The target is a transcriptional regulator protein-like protein from the TACK group, possibly a single domain of it.

Target sequence: MLIQPCEVIVKTLIPSVRAAVSRELIEKHGLRQVDVANFLGVTQAAISQYMRGARGGIMDLSSDEEVMEVVRRIAEGIVKGDLDKYEISLLTCEICYRVRRKGLYRSSGVKMKGKYKEAIDLVCREYDEMRERSGILERLK

Starting nanobody, numbered sequentially along the chain rather than by an antibody scheme: QLQLVESGGGLVQAGGSMRLSCAASRNIGPDVMGWHRQAPGKQRELVAKIFIHVPYYADSVKGRFTISRDNTKNTVYLQMNSLKVEDTAVYYCAAKSYDESRTYWGQGTQVTVSS

Predicted structure:
Amino acid sequence: MLIQPCEVIVKTLIPSVRAAVSRELIEKHGLRQVDVANFLGVTQAAISQYMRGARGGIMDLSSDEEVMEVVRRIAEGIVKGDLDKYEISLLTCEICYRVRRKGLYRSSGVKMKGKYKEAIDLVCREYDEMRERSGILERLK
Amino acid sequence: QLQLVESGGGLVQAGGSMRLSCAASRNIGPDVMGWHRQAPGKQRELVAKIFIHVPYYADSVKGRFTISRDNTKNTVYLQMNSLKVEDTAVYYCAAKSYDESRTYWGQGTQVTVSS
């Protein structure tokens, strides 16, 4: 049976990043929940759940400062317009890298079966090997 | 394809006021709209921009300029008060949508502040 490594990423990491960025946009940058919902293409109910921490199955990224550095840069870049969408996507991959290297899936209670972990490691290896060469780490400044 | 049409530039005395407008050609408004300026012999610099309804200003214009937008008209405005001779420049409208990978620019409008 085919292993779908993106299932874990889509179900856990992407919502976790979306929640953390939403919180930064609302609390630090003054956006309204309705505006963030429209911008991200999600419901206002989803934004409300993110703000309350009520959505099960997502990680609290605020527990790790190196992850939050990237989250803050994404939110700032969105507001300032100095990142394009591909740079935002690559910075999301950098969050994924830092989450994986710091074991935050495990410490956050997200279960990752061994088949999925192996598949994620193989699929994501290209980013892991090129991340310093891509120039994207310079955009964290 | 997005087209930006600036209006409102011209000659004004120092201490005066002027309002610039920029209309986008599409029904779907850009996420970020704003203004840059380029004085003779200088590089283009940010003046102000607005993401949705959240404004951002260069330090040199804070308190003197106000950016606003009307999303029903896809139009951004720059109210320039207490103008100084050093505000003399060509002012360019800029717009960005995160659904697209590029920034769009207007043709520019001259603002000249005389002493």
């Amino acid at each position: 049976m085919l292993i779908q490594p993106c299932e874990v990423i889509v179900k856990t990491l992407i919502p976790s990043v979306r929640a953390a960025v939403s919180r930064e946009l609302i609390e630090k940058h003054g956006l309204r929940q309705v505006d963030v919902a429209n911008f991200l293409g999600v419901t206002q109910a989803a934004i409300s759940q993110y703000m309350r921490g009520a959505r099960g199955g997502i990680m609290d990224l605020s527990s790790d400062e190196e992850v939050m550095e990237v989250v803050r840069r994404i939110a700032e870049g969105i507001v300032k317009g100095d990142l394009d969408k591909y740079e935002i996507s690559l910075l999301t991959c950098e969050i994924c890298y830092r989450v994986r290297r710091k074991g935050l899936y495990r410490s956050s209670g997200v279960k990752m079966k061994g088949k999925y972990k192996e598949a994620i490691d193989l699929v994501c290896r290209e980013y892991d090997e090129m991340r310093e060469r891509s120039g994207i780490l310079e955009r964290l400044k | 394809q997005l087209q930006l049409v600036e209006s409102g530039g011209g000659l004004v005395q120092a201490g005066g006021s002027m309002r610039l407008s920029c209309a986008a050609s599409r029904n779907i408004g850009p996420d970020v709209m704003g203004w840059h300026r380029q004085a003779p012999g200088k590089q283009r610099e940010l003046v102000a921009k607005i993401f949705i309804h959240v404004p951002y200003y260069a330090d040199s214009v804070k308190g003197r300029f106000t950016i606003s937008r009307d999303n029903t008209k896809n139009t951004v405005y720059l109210q320039m008060n207490s103008l100084k001779v050093e505000d003399t420049a060509v002012y360019y409208c800029a717009a960005k949508s995160y659904d697209e990978s590029r920034t769009y620019w207007g043709q520019g409008t001259q603002v000249t502040v005389s002493s």

All structures and binding outcomes described here are computational predictions, and none has been measured.

The first design combines p.Lys49Tyr in CDR2 with p.Tyr98Phe in CDR3 and ranks lower than the starting nanobody. In the starting complex, binder Lys49 lies against target Lys80 and hydrogen-bonds to its backbone. Binder Tyr98 sits among target Phe39, Ile78 and Ile88 and hydrogen-bonds to the backbone of Gly77 and Ile78. The variant cannot be placed reliably on the target, and this pair alone does not show which replacement is responsible.

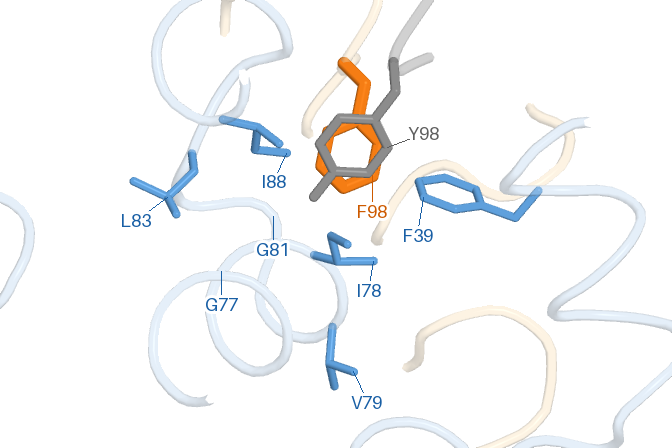
Close-up of p.Tyr98Phe, with the old side chain in gray, the new one in orange, and target residues including Phe39, Gly77, Ile78 and Ile88 in blue. Here and below, any dashes link polar atoms that lie close in one sampled model; the text counts only contacts that most of the models share.

The replacement p.Tyr98Pro is predicted to destabilize the complex. Its binding geometry is uncertain, but proline has neither the aromatic ring that meets the target's hydrophobic side chains nor a hydroxyl to offer the target backbone. It may also restrict the shape of CDR3.

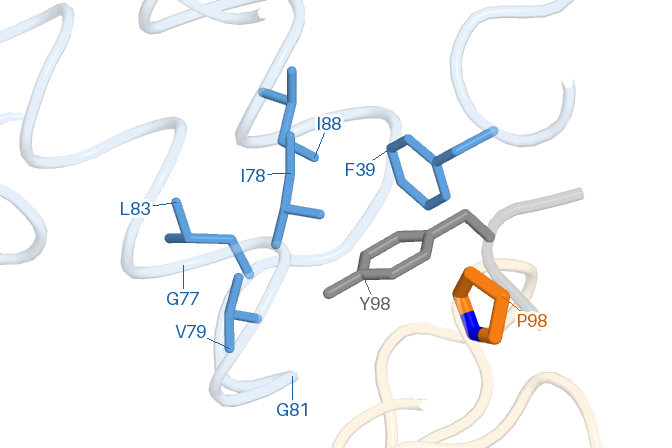
The p.Tyr98Pro replacement beside target residues including Phe39, Gly77, Ile78 and Ile88.

With p.Tyr98Phe alone, predicted affinity decreases. Phenylalanine keeps the ring and removes only the hydroxyl, which suggests that the hydrogen bonds to target Gly77 and Ile78 matter. This remains an inference, because the variant has no dependable modelled position.

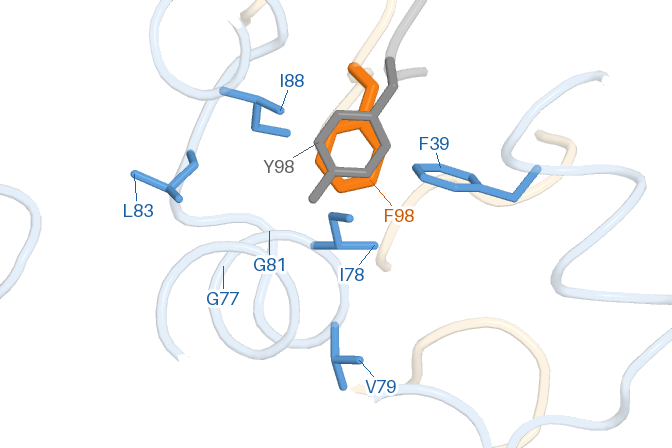
The single replacement p.Tyr98Phe, with target Phe39, Gly77, Ile78, Ile88 and their neighbours.

In CDR1, p.Asp31Leu gives a design that is predicted to bind more weakly. Binder Asp31 only grazes target Phe39, and the placement of the leucine variant is unresolved, so the contacts do not explain the loss. The starting nanobody remains the current lead.

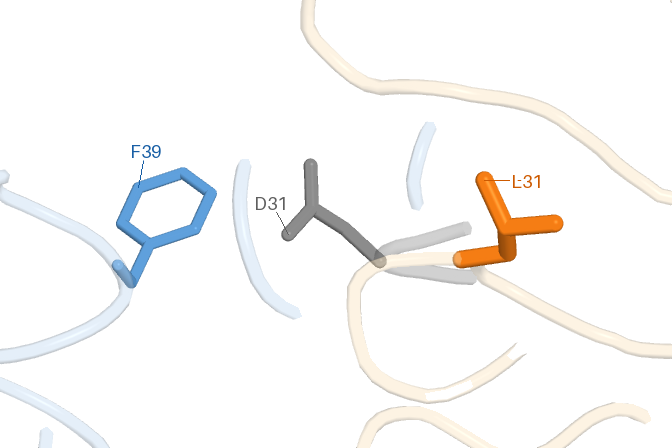
The p.Asp31Leu replacement near target Phe39.

Pairing p.Pro30Asn in CDR1 with p.Asp99Glu in CDR3 increases predicted affinity substantially. Binder Pro30 has no consistent contact with the target, whereas Asn30 hydrogen-bonds to target Asn38 and rests against Phe39. Binder Glu99 keeps the bond that Asp99 makes through its own backbone to target Lys85. Elsewhere, binder Val32 gains contact with target Gly81, and binder Lys96 with target Asp84. The new amide contacts offer a plausible explanation, but the two replacements are not tested separately and neither can take the credit. Both are carried forward in the current lead.

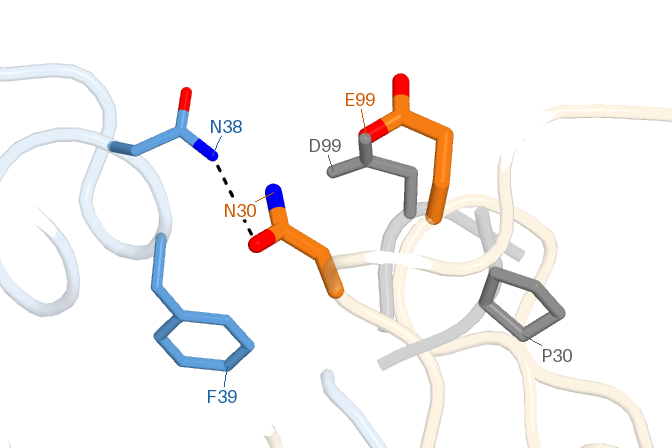
The p.Pro30Asn and p.Asp99Glu replacements with target Asn38 and Phe39, the old binder superimposed on the new pose.

The replacement p.Lys49Leu is predicted to stabilize the complex. In the current lead, binder Lys49 contacts target Lys80, hydrogen-bonds to its backbone and forms a salt bridge with target Asp82. Leu49 keeps only the packing against Lys80, which binder Val32 now also touches. Binder Lys96 trades its hydrogen bonds to the backbone of target Gly81 and Leu83 for one to that of Lys80 and settles against Gly81, while binder Asn30 loses its bond to target Asn38. Leucine may suit the aliphatic stem of target Lys80 without bringing a second positive charge beside it. This design becomes the current lead.

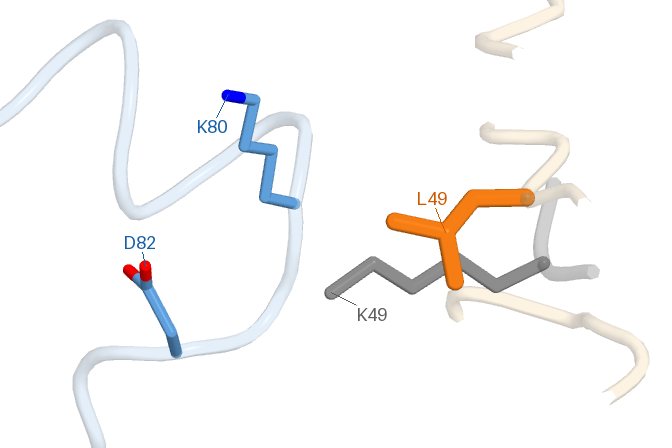
The p.Lys49Leu replacement with target Lys80 and Asp82.

At the same position, p.Leu49Glu ranks far lower. Glutamate might be expected to pair with target Lys80, but no reliable complex emerges to support that idea. Since leucine outranks both lysine and glutamate, the site probably favors nonpolar packing, and a carboxylate may be especially costly to shield from water. Leu49 is retained.

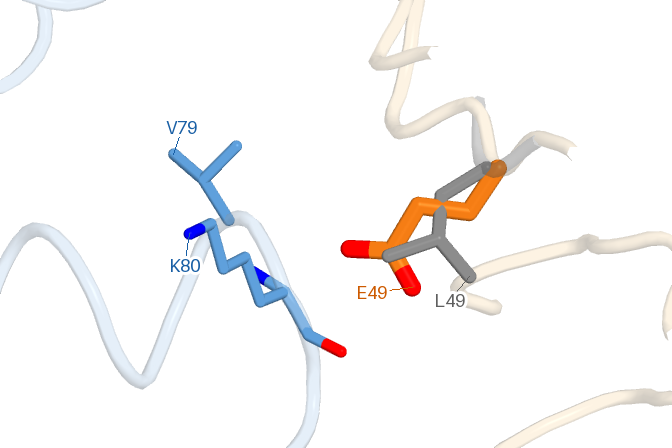
The p.Leu49Glu variant superimposed on the earlier design's pose, with target Val79 and Lys80.

The design carrying p.Ile52Tyr in CDR2 is predicted to bind more tightly. Binder Ile52 contacts only target Asp35, whereas Tyr52 also reaches Leu31 and Phe39 and hydrogen-bonds to Asn38. Binder Asn30 regains its bond to target Asn38 but loses contact with Phe39, and binder Val54 now meets target Gly30. The larger ring appears to cover a stretch of helix and adjoining loop that isoleucine cannot span. Tyr52 joins Asn30, Leu49 and Glu99 in the current lead.

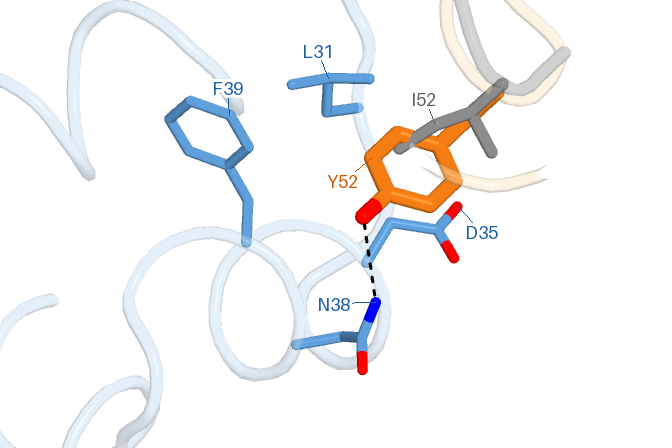
The p.Ile52Tyr replacement with target Leu31, Asp35, Asn38 and Phe39.

Together, p.Phe51Thr in CDR2 and p.Lys96His in CDR3 are predicted to destabilize the complex severely. In the current lead, binder Phe51 occupies a hydrophobic patch formed by target Leu31, Phe39, Ile78 and Val79, and binder Lys96 lies against target Gly81. Threonine is probably too small and polar to cover that patch. However, the variant's contacts cannot be assigned with confidence, and the histidine may also contribute.

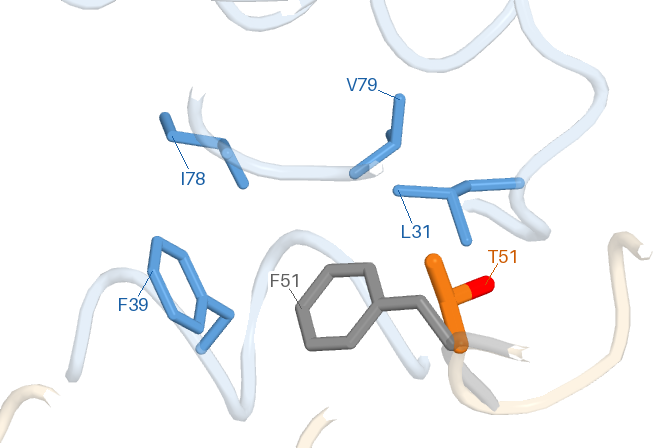
The p.Phe51Thr replacement with target Leu31, Phe39, Ile78 and Val79, the variant superimposed on the earlier design's pose.

With p.Tyr52Ala, predicted affinity decreases. Binder Ala52 still touches target Asp35 but gives up the packing against Leu31 and Phe39 and the hydrogen bond to Asn38. Binder Asn30 also loses its bond to target Asn38, and a new contact between binder Ser101 and target Tyr86 does not compensate. The result supports a role for a large side chain at position 52.

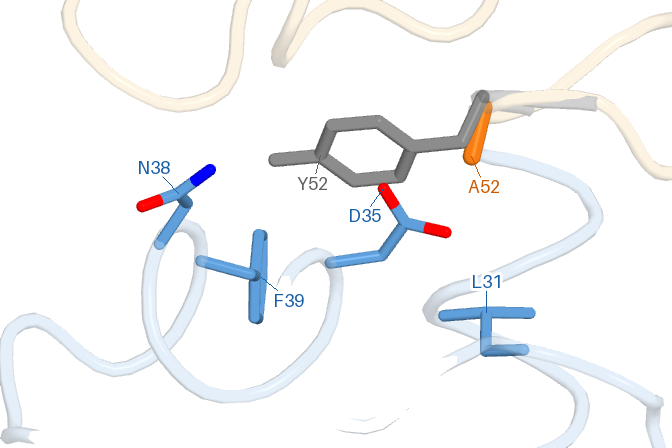
The p.Tyr52Ala replacement with target Leu31, Asp35, Asn38 and Phe39.

The p.Phe51Tyr design ranks lower than the current lead. Binder Tyr51 keeps the contacts with target Leu31, Ile78 and Val79, but both it and the neighbouring Tyr52 lose contact with target Phe39. The added hydroxyl probably fits poorly in this nonpolar patch and disturbs the seating of both rings.

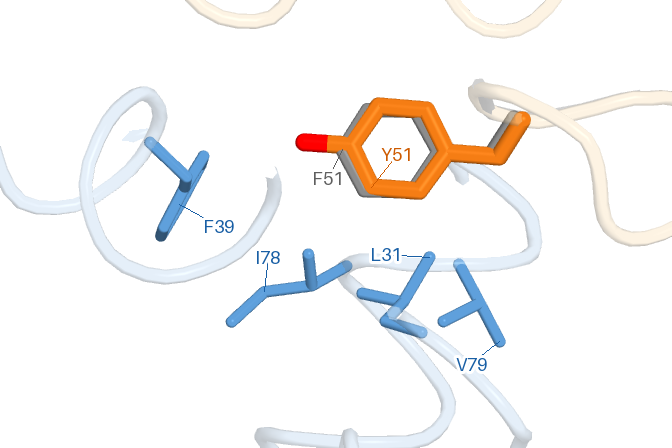
The p.Phe51Tyr replacement with target Leu31, Phe39, Ile78 and Val79.

A design combining p.Tyr52Leu and p.Tyr98Asp is predicted to bind much more weakly. It removes two rings that contact target Phe39, along with the hydroxyls available to target Asn38 and to the backbone of Gly77 and Ile78. No trustworthy arrangement is obtained for the new side chains. A short, charged aspartate seems poorly matched to the hydrophobic surroundings of position 98, although its effect cannot be separated from that of Leu52.

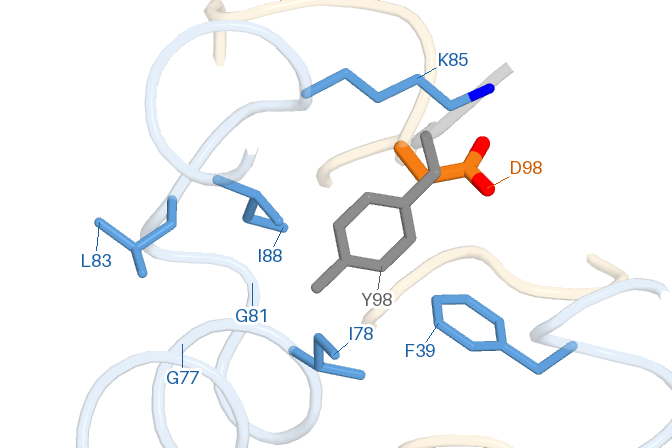
The p.Tyr98Asp replacement among target residues including Phe39, Gly77, Ile78 and Ile88.

Combining p.Tyr52Ala with p.His53Asn in CDR2 lowers predicted affinity. As before, binder Ala52 retains only target Asp35, and binder Asn30 loses its bond to target Asn38. Binder His53 hydrogen-bonds to the backbone of target Gly30 and lies against Leu31 and Arg32, whereas Asn53 merely brushes these residues and Asp35. Because p.Tyr52Ala also ranks lower on its own, any additional cost of replacing the histidine is unclear.

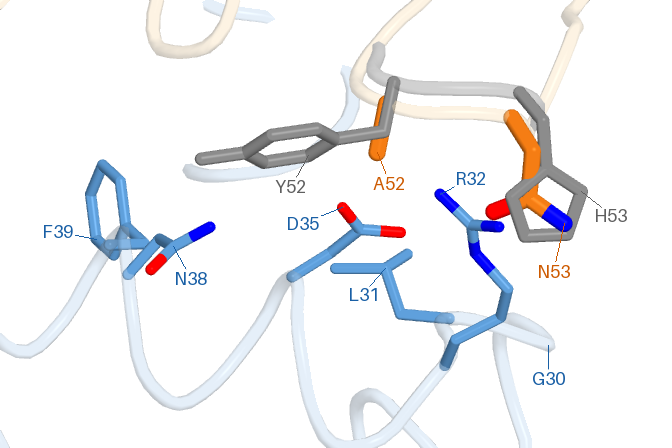
The p.Tyr52Ala and p.His53Asn replacements with target Gly30, Leu31, Arg32, Asp35, Asn38 and Phe39.

The replacement p.Tyr52Phe leaves predicted affinity essentially unchanged. Binder Phe52 preserves the packing against target Leu31, Asp35 and Phe39 without the hydrogen bond to Asn38, and binder Lys96 gains contact with target Asp84. Taken with the lower ranks of isoleucine and alanine, this suggests that the ring supplies most of the benefit at position 52, unlike position 98, where removing the hydroxyl carries a penalty. The current lead keeps Tyr52.

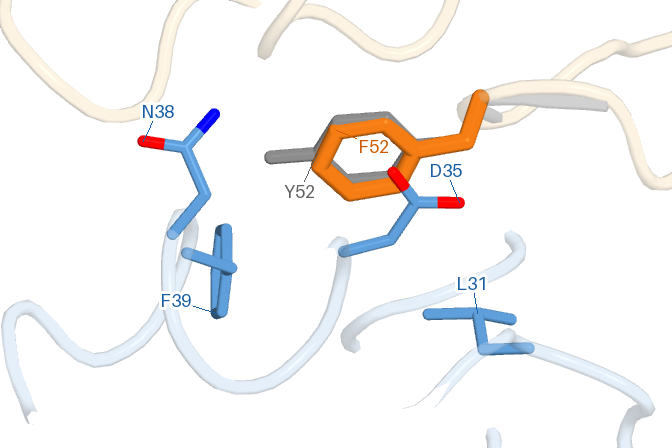
The p.Tyr52Phe replacement with target Leu31, Asp35, Asn38 and Phe39.

In CDR1, p.Val32Leu ranks about level with the current lead. Binder Val32 contacts target Lys80 and Gly81, while Leu32 contacts only Lys80. Binder Lys96 gains a hydrogen bond to the backbone of target Leu83, and binder Ser101 gains contact with target Lys85. These small changes may offset one another, and the replacement is not carried forward.

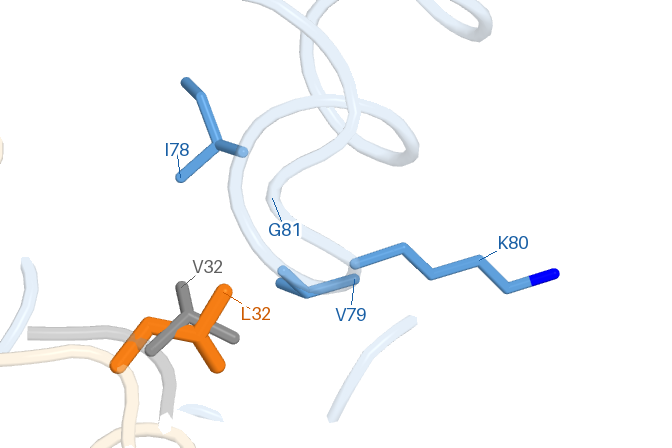
The p.Val32Leu replacement with target Ile78, Val79, Lys80 and Gly81.

The CDR3 replacement p.Ser101Gly is predicted to have little effect on the stability of the complex. Binder Ser101 rests against target Asp84, whereas Gly101 makes no persistent contact. The serine contact therefore appears dispensable, and the current lead stays as it is.

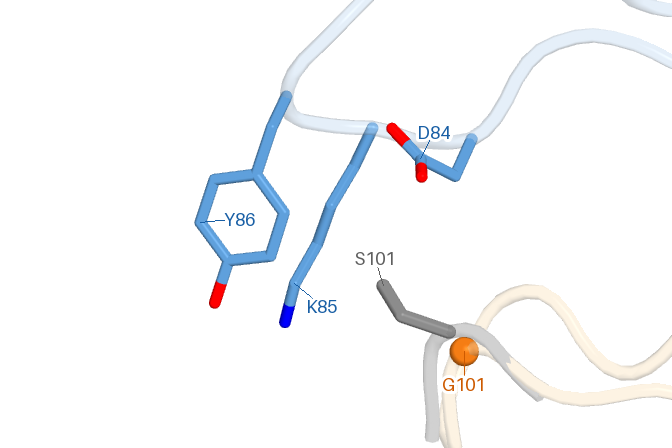
The p.Ser101Gly replacement with target Asp84, Lys85 and Tyr86.

The best design overall carries p.Pro30Asn, p.Lys49Leu, p.Ile52Tyr and p.Asp99Glu. It ranks far higher than the starting nanobody, and its interface is predicted with moderate confidence.

Final sequence: QLQLVESGGGLVQAGGSMRLSCAASRNIGNDVMGWHRQAPGKQRELVALIFYHVPYYADSVKGRFTISRDNTKNTVYLQMNSLKVEDTAVYYCAAKSYEESRTYWGQGTQVTVSS

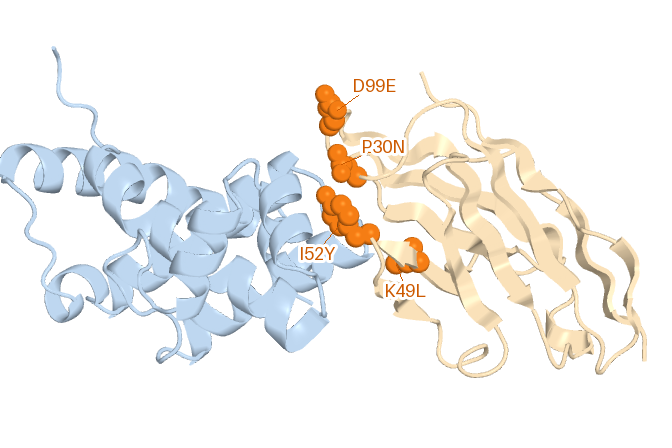
The whole final complex, with the target in pale blue, the binder in pale orange and the side chains that differ from the start as orange spheres.

Against this target, the predictions favor a binder with aromatic side chains at positions 51, 52 and 98, gathered around target Phe39. Position 51 does best with phenylalanine on the hydrophobic patch of target Leu31, Phe39, Ile78 and Val79. Position 52 accepts either tyrosine or phenylalanine across target Leu31, Asp35 and Phe39. Position 98 favors tyrosine, which combines ring packing with hydrogen bonds to the backbone of target Gly77 and Ile78.

Around this core, the predictions favor a nonpolar leucine at binder position 49, against target Lys80, and the pairing of binder Asn30 and Glu99, with Asn30 reaching target Asn38. Binder His53, Val54, Tyr56 and Lys96 add contacts whose individual value is untested, while leucine at position 32 and glycine at position 101 are tolerated without gain. The replacements to avoid are a charged residue at 49, especially glutamate, an added hydroxyl at 51, loss of the ring at 52, loss of tyrosine at 98 and, for reasons the contacts leave open, leucine in place of Asp31.